Antibody variants against the disulfide bond reductase DsbH

The surface that this antibody Fv covered on DsbH, a disulfide bond reductase from Bacteroidota, was made of loops and neighboring helices. It offered a tryptophan and a pair of phenylalanines, a basic run of arginine and lysines, and a helical face bearing glutamates.

Target sequence: MKLLSLFIVFALLPINWEPDFNNAKKTAEKDHKLILLNFSGSDWCGPCIVLRRDYLESPAFTDMANENLVLVNADFPRKKKNMGPPEQIKRNEALAETYNKEGSFPLTLLLDAQGKVLKTWHGKPESSPEQWTAEIKAICESRK

Starting antibody: VH: QITLKESGPTLVKPTQTLTLTCTVSGFSFKRYVYHWIRQPPGKALEWLGVILLKDYKLYNAAFMSRLTITKDNSKNQVVLTMNNMDPVDTATYYCARSYFYEYLLDYWGQGTLVTVSS VL: DIQMTQSPSSLSASVGDRVTITCKASQDIYIQIAWYQQKPGKAPKLLIYEADDRHTGVPDRFSGSGYGTDFTFTISSLQPEDIATYFCQQDSYKTWTFGQGTKLEIK

The predicted pose of the binder on its target:
């Protein structure tokens, strides 16, 4: 048995973020899930950092998301060292051209498997992480 | 060398339409978004608007009824159109760039003074 | 809109002095503030972004600090070429607003 399959970095990323929105749509349709698309400025946007740390990384959210969501993060860092591969930059820019023309950060969207917008949150939620998670879960359940 | 240069009329009569062109060079035009900012003599800077991705536009609410920003990717140009000019619109007009997600105005044009008088 | 209140409005100092300028934001903007230098008849020049990062080519005597609502811009040892008006600007959201400016003069 080969051990090379164990080189996957598992620290600090308990949920799987899909890098390719087209794959996210396919997975969402197959698994009967919705898509959560998050636009972030990971190294400059204060409310984005709070949203990631306190909401998206919370146990309540990650448990719900594992069952109900396909997660896509479109990150737009400013520091050169934090830039992703060119193809990921292009995918993120294409997403912004479709879903974030205003350049709002953070911007969180709940989409169906065809990419139709069901709900939009501008900025950090006013509600607690548990309340926000429950709202998302309710939307997911209403569409079953 | 990164440059932005504003050009257009320096004198406009009240009620006329102002058109200014910003021509850029020294960098990839499509990778940036373009702002217009003005400064009345001796006063603070006023942000007018920005042209973003897919020509999406955001305007300062105080000006949005009479302001249009467009761009021409083939000429590396951004155009400001401002209708119904008034003497209070006398200012130096600047173009500046940012990444669409930075909002950081790292390079500015030299500016052009526009005087609105009868 | 997020208002940026800058102080003082004018300042007179000697070469070699430490100069401090402050900006207060009407809301929490984390570190999303920039500082500009504008010499008479010239366009603003970016000096500091993200509260404390120097733009390329900016001398070490220029620095910034702060987070949240209270921000400080400092010239550690004033030079004759630093005569200018200095502006803060918030970039937290797409409502780009500027401070009123601080006119800096040499005694």

Residues are numbered sequentially along each chain, not by an antibody scheme. All structures and all shifts in binding were computed, and none was checked by experiment. Each variant was compared with its parent, the best design up to that point.

Light-chain Gln32→Asn and Asp91→Ser, made together, were strongly favored by the calculation. In CDR-L1, Gln32 had rested against target Trp44, whereas the shorter Asn hydrogen-bonded to that residue's backbone and to target Arg78. In CDR-L3, position 91 exchanged a salt bridge with target Arg78 for a backbone hydrogen bond. The new polar contacts may have outweighed the lost ion pair, but this variant could not apportion the credit. Both changes were carried forward.

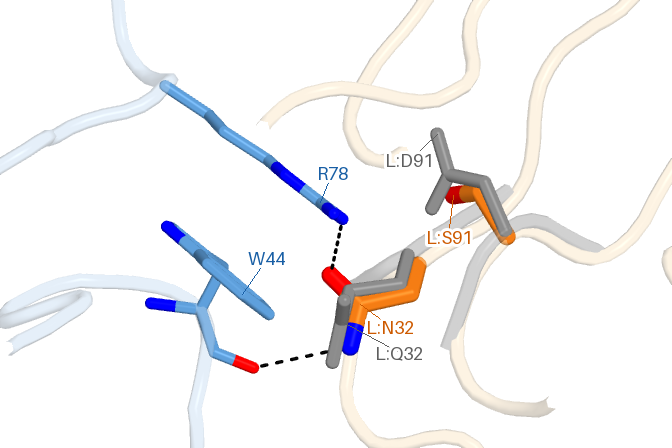
Light-chain Gln32→Asn and Asp91→Ser near target Trp44 and Arg78, with the old binder overlaid on the new pose, old side chains gray, new ones orange and target residues blue. The close-ups each come from a single predicted structure, whose polar contacts are dashed; the description keeps to bonds found in a majority of the models.

Heavy-chain Lys54→Gln, in CDR-H2, was predicted to be beneficial. Lysine had lain against target Glu97 and Lys101. Glutamine stayed against Lys101 and hydrogen-bonded to the Glu97 backbone, while heavy-chain Leu53 gained a backbone-to-backbone bond with target Lys101. A neutral amide probably suited a spot where exposed backbone lay beside a positive charge. This variant became the parent.

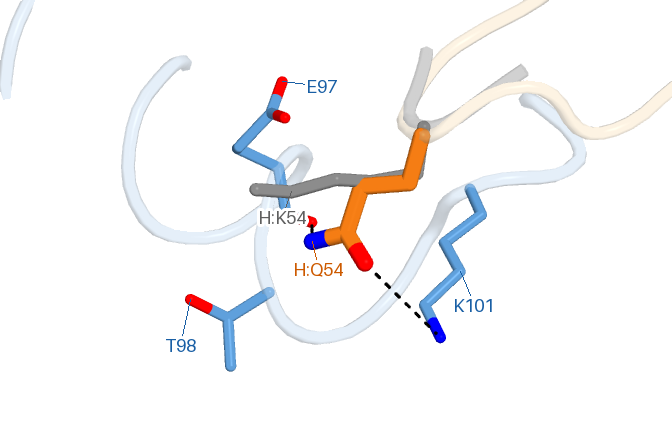
Heavy-chain Lys54→Gln with target Glu97, Thr98 and Lys101.

Light-chain Asp53→Ala, in CDR-L2, was predicted to be neutral. The aspartate's salt bridge to target Lys79 disappeared, and alanine made no lasting contact. That bridge seemed dispensable, perhaps because light-chain Asp52 also paired with the same lysine. The parent was retained.

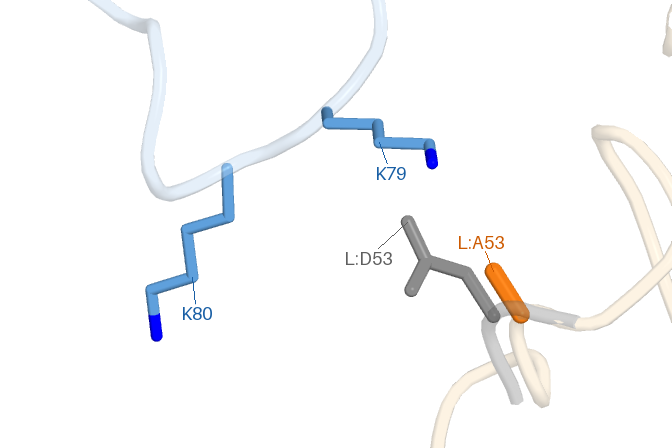
Light-chain Asp53→Ala with target Lys79 and Lys80.

Heavy-chain Gln54→Asp was disfavored by the calculation. Aspartate still touched target Lys101 but lacked the hydrogen bond to the backbone of target Glu97. It was probably too short to stand in for glutamine, and it brought negative charge toward an acidic helix. Gln54 stayed.

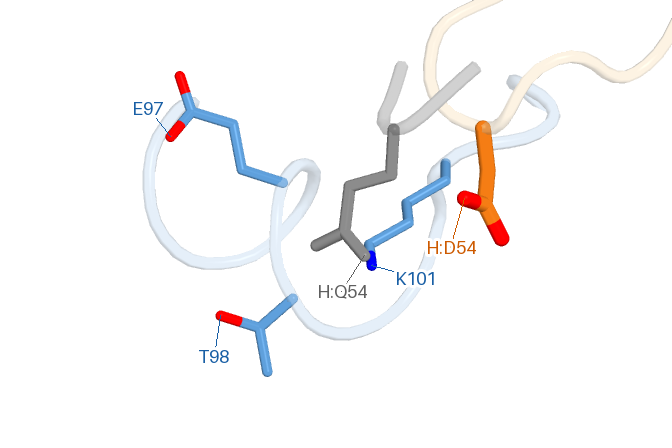
Heavy-chain Gln54→Asp beside target Glu97, Thr98 and Lys101.

For heavy-chain Tyr56→His, also in CDR-H2, the predicted effect was deleterious. Both rings lay against target Lys101 and Glu102, so the direct contacts did not explain the difference. The backbone bond between heavy-chain Leu53 and target Lys101 was lost, suggesting that the larger ring helped seat the loop. Tyrosine was kept.

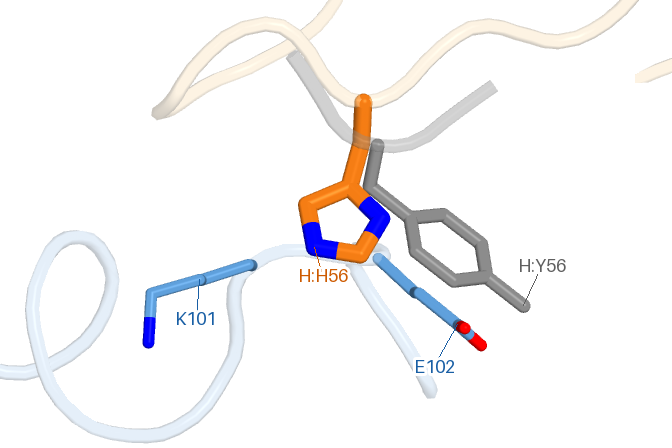
Heavy-chain Tyr56→His with target Lys101 and Glu102.

The pairing of heavy-chain Leu53→Thr with light-chain Tyr30→Lys was strongly disfavored by the calculation. In the parent, the leucine had contacted target Ala96 and Lys101, and the tyrosine had leaned on target Trp44. The variant could not be placed reliably on the target, leaving its contacts unknown. Poorer hydrophobic packing at either site was plausible, and neither change was kept.

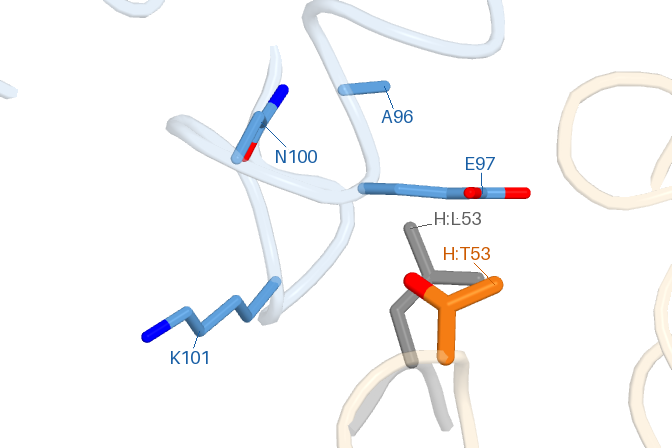
Heavy-chain Leu53→Thr with target Ala96, Glu97, Asn100 and Lys101.

Heavy-chain Tyr99→Lys, in CDR-H3, was predicted to be highly beneficial. Tyrosine had made no persistent contact, whereas lysine formed a salt bridge with target Glu93. Along the same helix, heavy-chain Tyr101 gained a hydrogen bond to target Glu93, heavy-chain Gln54 bonded to the target Thr98 backbone, and heavy-chain Leu53 met target Glu97. A complementary charge apparently helped settle both loops against this acidic face. The variant became the new parent.

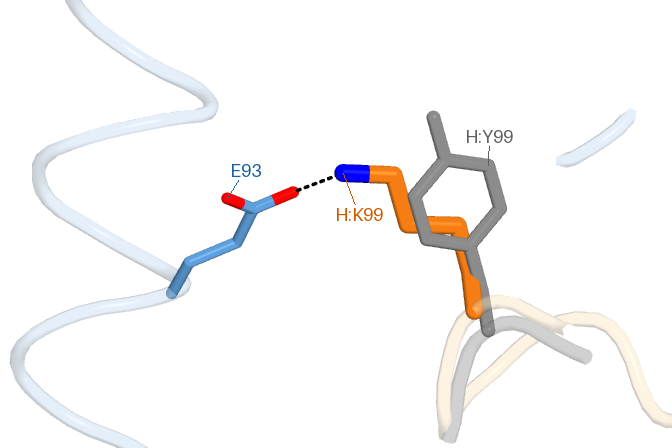
Heavy-chain Tyr99→Lys with target Glu93.

The framework change light-chain Tyr49→Ile was neither favored nor disfavored by the calculation. Tyrosine had lain against target Lys80, while isoleucine only grazed target Arg78. The aromatic contact therefore seemed to contribute little, and the parent stood.

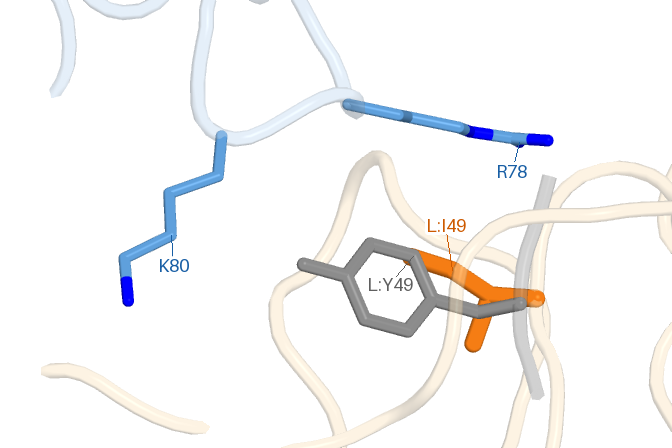
Light-chain Tyr49→Ile near target Arg78 and Lys80.

Together, heavy-chain Leu53→Asp and Gln54→Trp were predicted to be deleterious. Aspartate gave up leucine's packing on target Ala96 and Glu97 and its backbone bond to target Lys101, which it now merely brushed. Tryptophan lost glutamine's hydrogen bonds and found no stable partner. Either change could have loosened CDR-H2, and both were dropped.

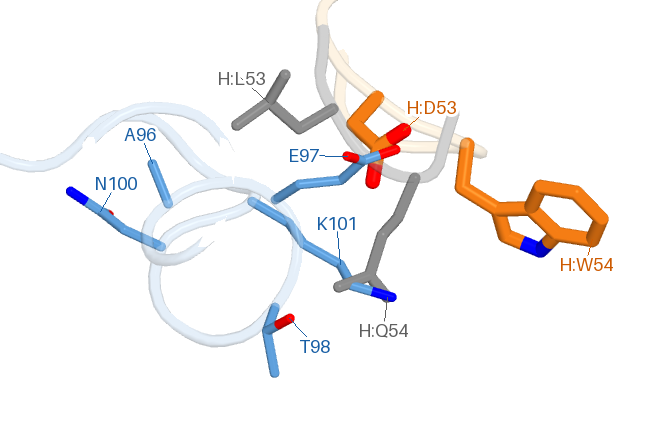
Heavy-chain Leu53→Asp and Gln54→Trp with target Ala96, Glu97, Thr98, Asn100 and Lys101.

A variant combining heavy-chain Tyr101→Gln and light-chain Lys94→Asn was heavily disfavored by the calculation. Glutamine preserved the contacts with target Phe76, Phe105 and Arg78, but not the hydrogen bond to target Glu93. In CDR-L3, asparagine still bonded to the backbone of target Gly103 but no longer to that of target Glu102. CDR-H2 also lost hydrogen bonds. Shorter reach at either position may have been responsible, and the parent was kept.

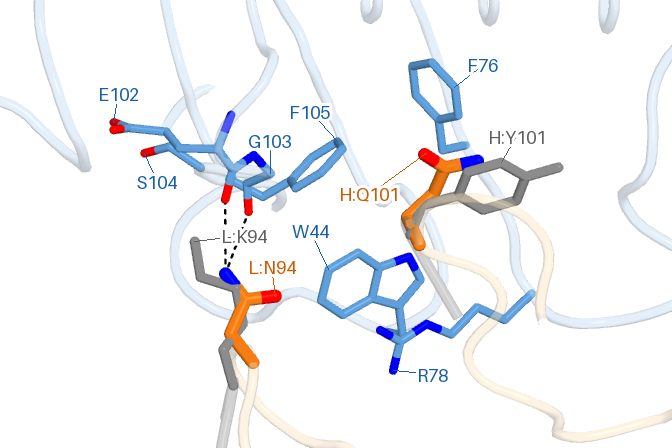
Heavy-chain Tyr101→Gln and light-chain Lys94→Asn with target Trp44, Phe76, Arg78, Glu102, Gly103 and Phe105.

Heavy-chain Phe100→Leu with light-chain Tyr30→Ser was predicted to be severely deleterious. Phenylalanine had nestled among target Phe76, Ala96, Gly103 and Phe105, of which leucine reached only Gly103. Serine lost the tyrosine's contact with target Trp44. Light-chain Tyr93 picked up contacts with target Trp44, Ser104 and Phe105, apparently without making up the loss. The cost of each missing ring could not be separated, and neither change was adopted.

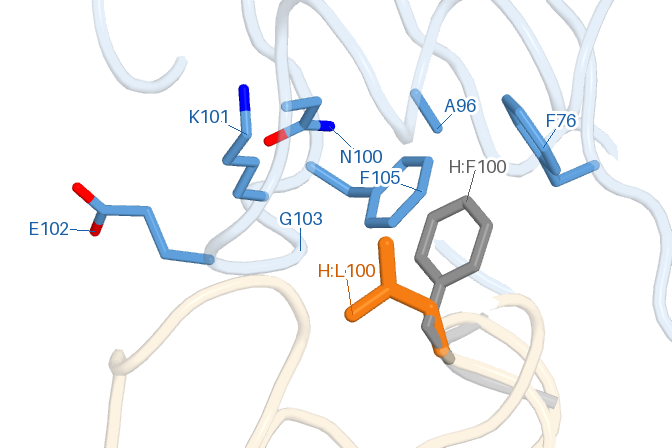
Heavy-chain Phe100→Leu with target residues including Phe76, Ala96, Gly103 and Phe105.

Heavy-chain Gln54→Thr was strongly disfavored by the calculation. Threonine remained against target Lys101 but did not bond to the backbone of target Glu97 or Thr98, and heavy-chain Leu53 lost its hold on target Lys101. As with aspartate, a short polar side chain seemed unable to span the gap, and threonine's branching may also have disturbed the loop. Glutamine remained.

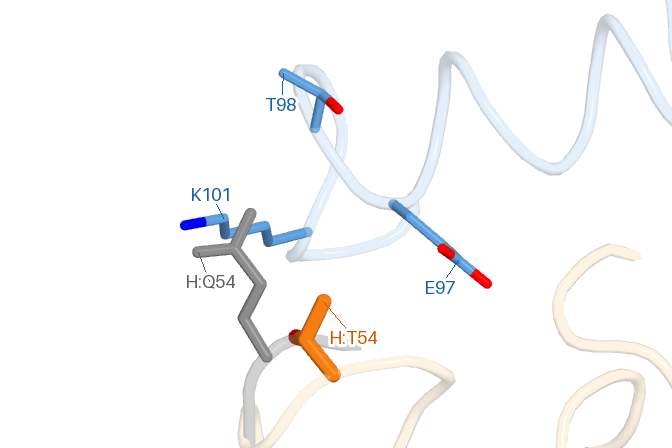
Heavy-chain Gln54→Thr near target Glu97, Thr98 and Lys101.

With heavy-chain Tyr101→Gly, the predicted effect was deleterious. The backbone hydrogen bond to target Arg78 survived, as it needed no side chain. Packing on target Phe76 and Phe105 and the bond to target Glu93 were gone, suggesting that tyrosine was useful for joining an aromatic patch to a polar neighbor. The change was not kept.

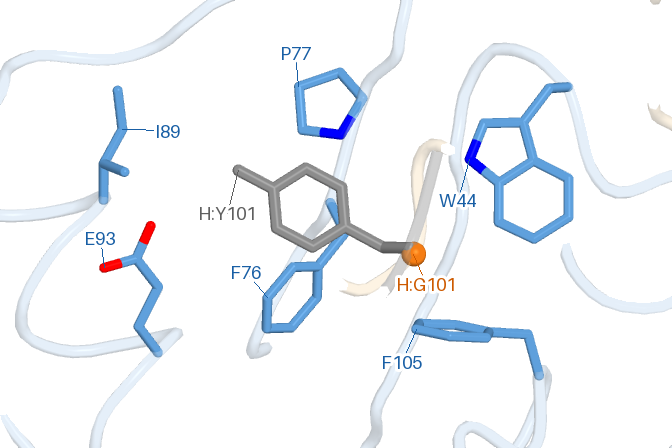
Heavy-chain Tyr101→Gly with target Trp44, Phe76, Pro77, Ile89, Glu93 and Phe105.

Heavy-chain Leu53→Glu was predicted to be highly deleterious. Leucine had covered target Ala96, Glu97 and Lys101. Glutamate packed only against Lys101 and put its negative charge close to Glu97, while heavy-chain Gln54 lost its bonds to the target backbone. Repulsion and lost nonpolar contact probably both contributed, so leucine stayed in the parent.

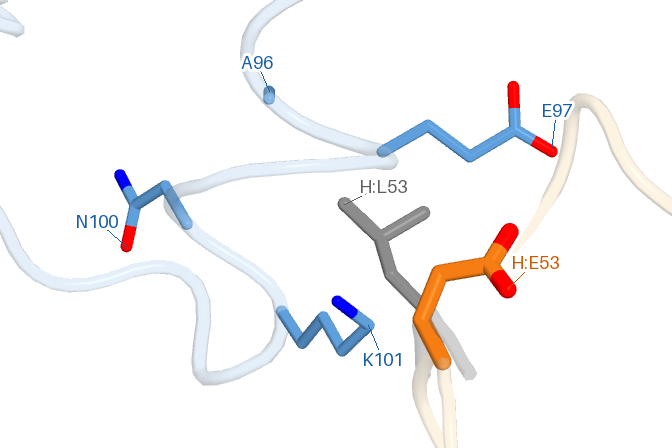
Heavy-chain Leu53→Glu beside target Ala96, Glu97, Asn100 and Lys101.

Light-chain Asn32→Gln, a return to the starting residue, was disfavored by the calculation. Glutamine still rested on target Trp44 but lost the hydrogen bonds to its backbone and to target Arg78. The extra methylene probably carried the amide out of position. Because light-chain Ser91 was unchanged, this variant showed a predicted contribution from Asn32 itself, which was retained.

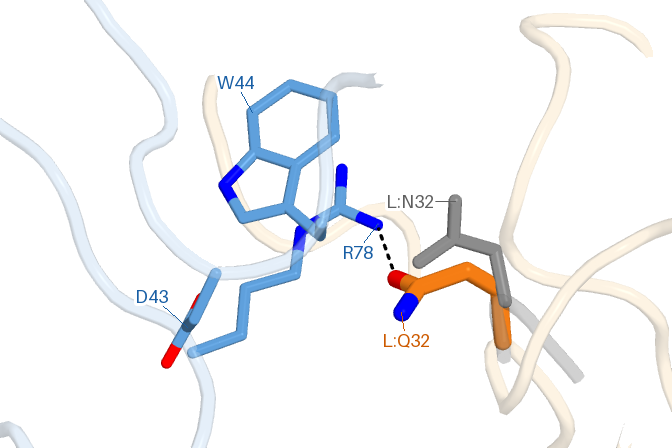
Light-chain Asn32→Gln with target Asp43, Trp44 and Arg78.

In CDR-L2, light-chain Glu50→Asp was predicted to be deleterious. Aspartate kept the salt bridge to target Arg78 but lost glutamate's packing on target Arg78 and Lys79 and its backbone hydrogen bond to the latter. Length appeared to matter as well as charge, and the change was set aside.

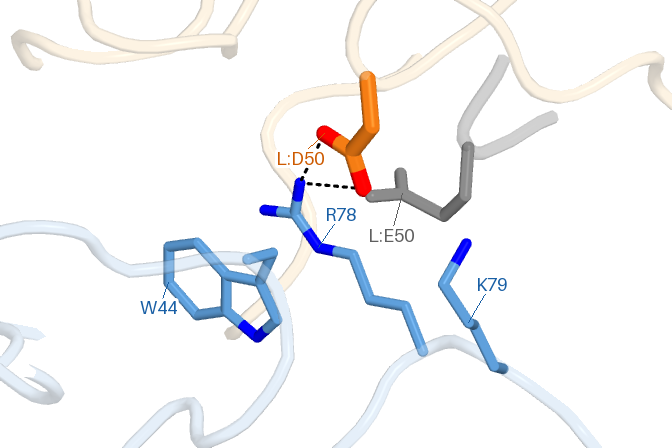
Light-chain Glu50→Asp with target Trp44, Arg78 and Lys79.

The best design overall carried light-chain Gln32→Asn and Asp91→Ser with heavy-chain Lys54→Gln and Tyr99→Lys. The calculation strongly favored it over the starting antibody, and its interface was modelled with confidence.

Final antibody: VH: QITLKESGPTLVKPTQTLTLTCTVSGFSFKRYVYHWIRQPPGKALEWLGVILLQDYKLYNAAFMSRLTITKDNSKNQVVLTMNNMDPVDTATYYCARSKFYEYLLDYWGQGTLVTVSS VL: DIQMTQSPSSLSASVGDRVTITCKASQDIYINIAWYQQKPGKAPKLLIYEADDRHTGVPDRFSGSGYGTDFTFTISSLQPEDIATYFCQQSSYKTWTFGQGTKLEIK

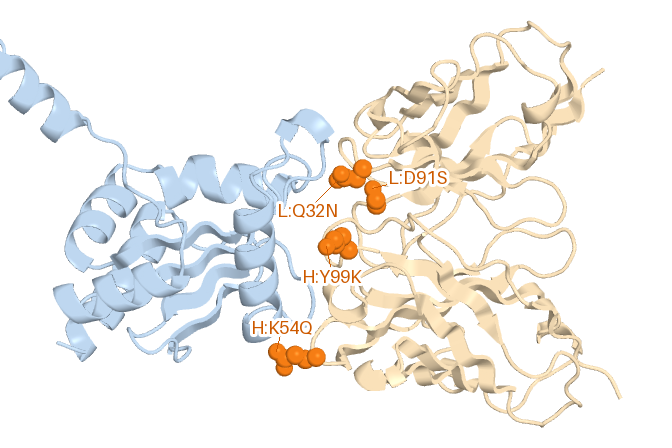
The whole final complex, with the target pale blue, the antibody pale orange and side chains that differ from the start as orange spheres.

Along the target's acidic helix, the predictions favored lysine at heavy-chain 99 to pair with target Glu93, nonpolar leucine at heavy-chain 53, and glutamine at heavy-chain 54, whose long neutral side chain reached the target backbone. Tyrosine was preferred to histidine at heavy-chain 56. Over target Phe76 and Phe105 they favored aromatic rings at heavy-chain 100 and 101, although the case for heavy-chain Phe100, like those for light-chain Tyr30, Ser91 and Lys94, rested on paired changes. Around target Trp44, Arg78 and Lys79, they favored the short amide of asparagine at light-chain 32 and the full reach of glutamate at light-chain 50. Light-chain 49 and 53 each tolerated the one substitution tried.

The calculations argued against an acid at heavy-chain 53, short side chains at heavy-chain 54, and removal of the aromatic rings at heavy-chain 100 and 101. They also argued against treating similar residues as interchangeable at light-chain 32 and 50, where a single methylene was enough to weaken predicted binding.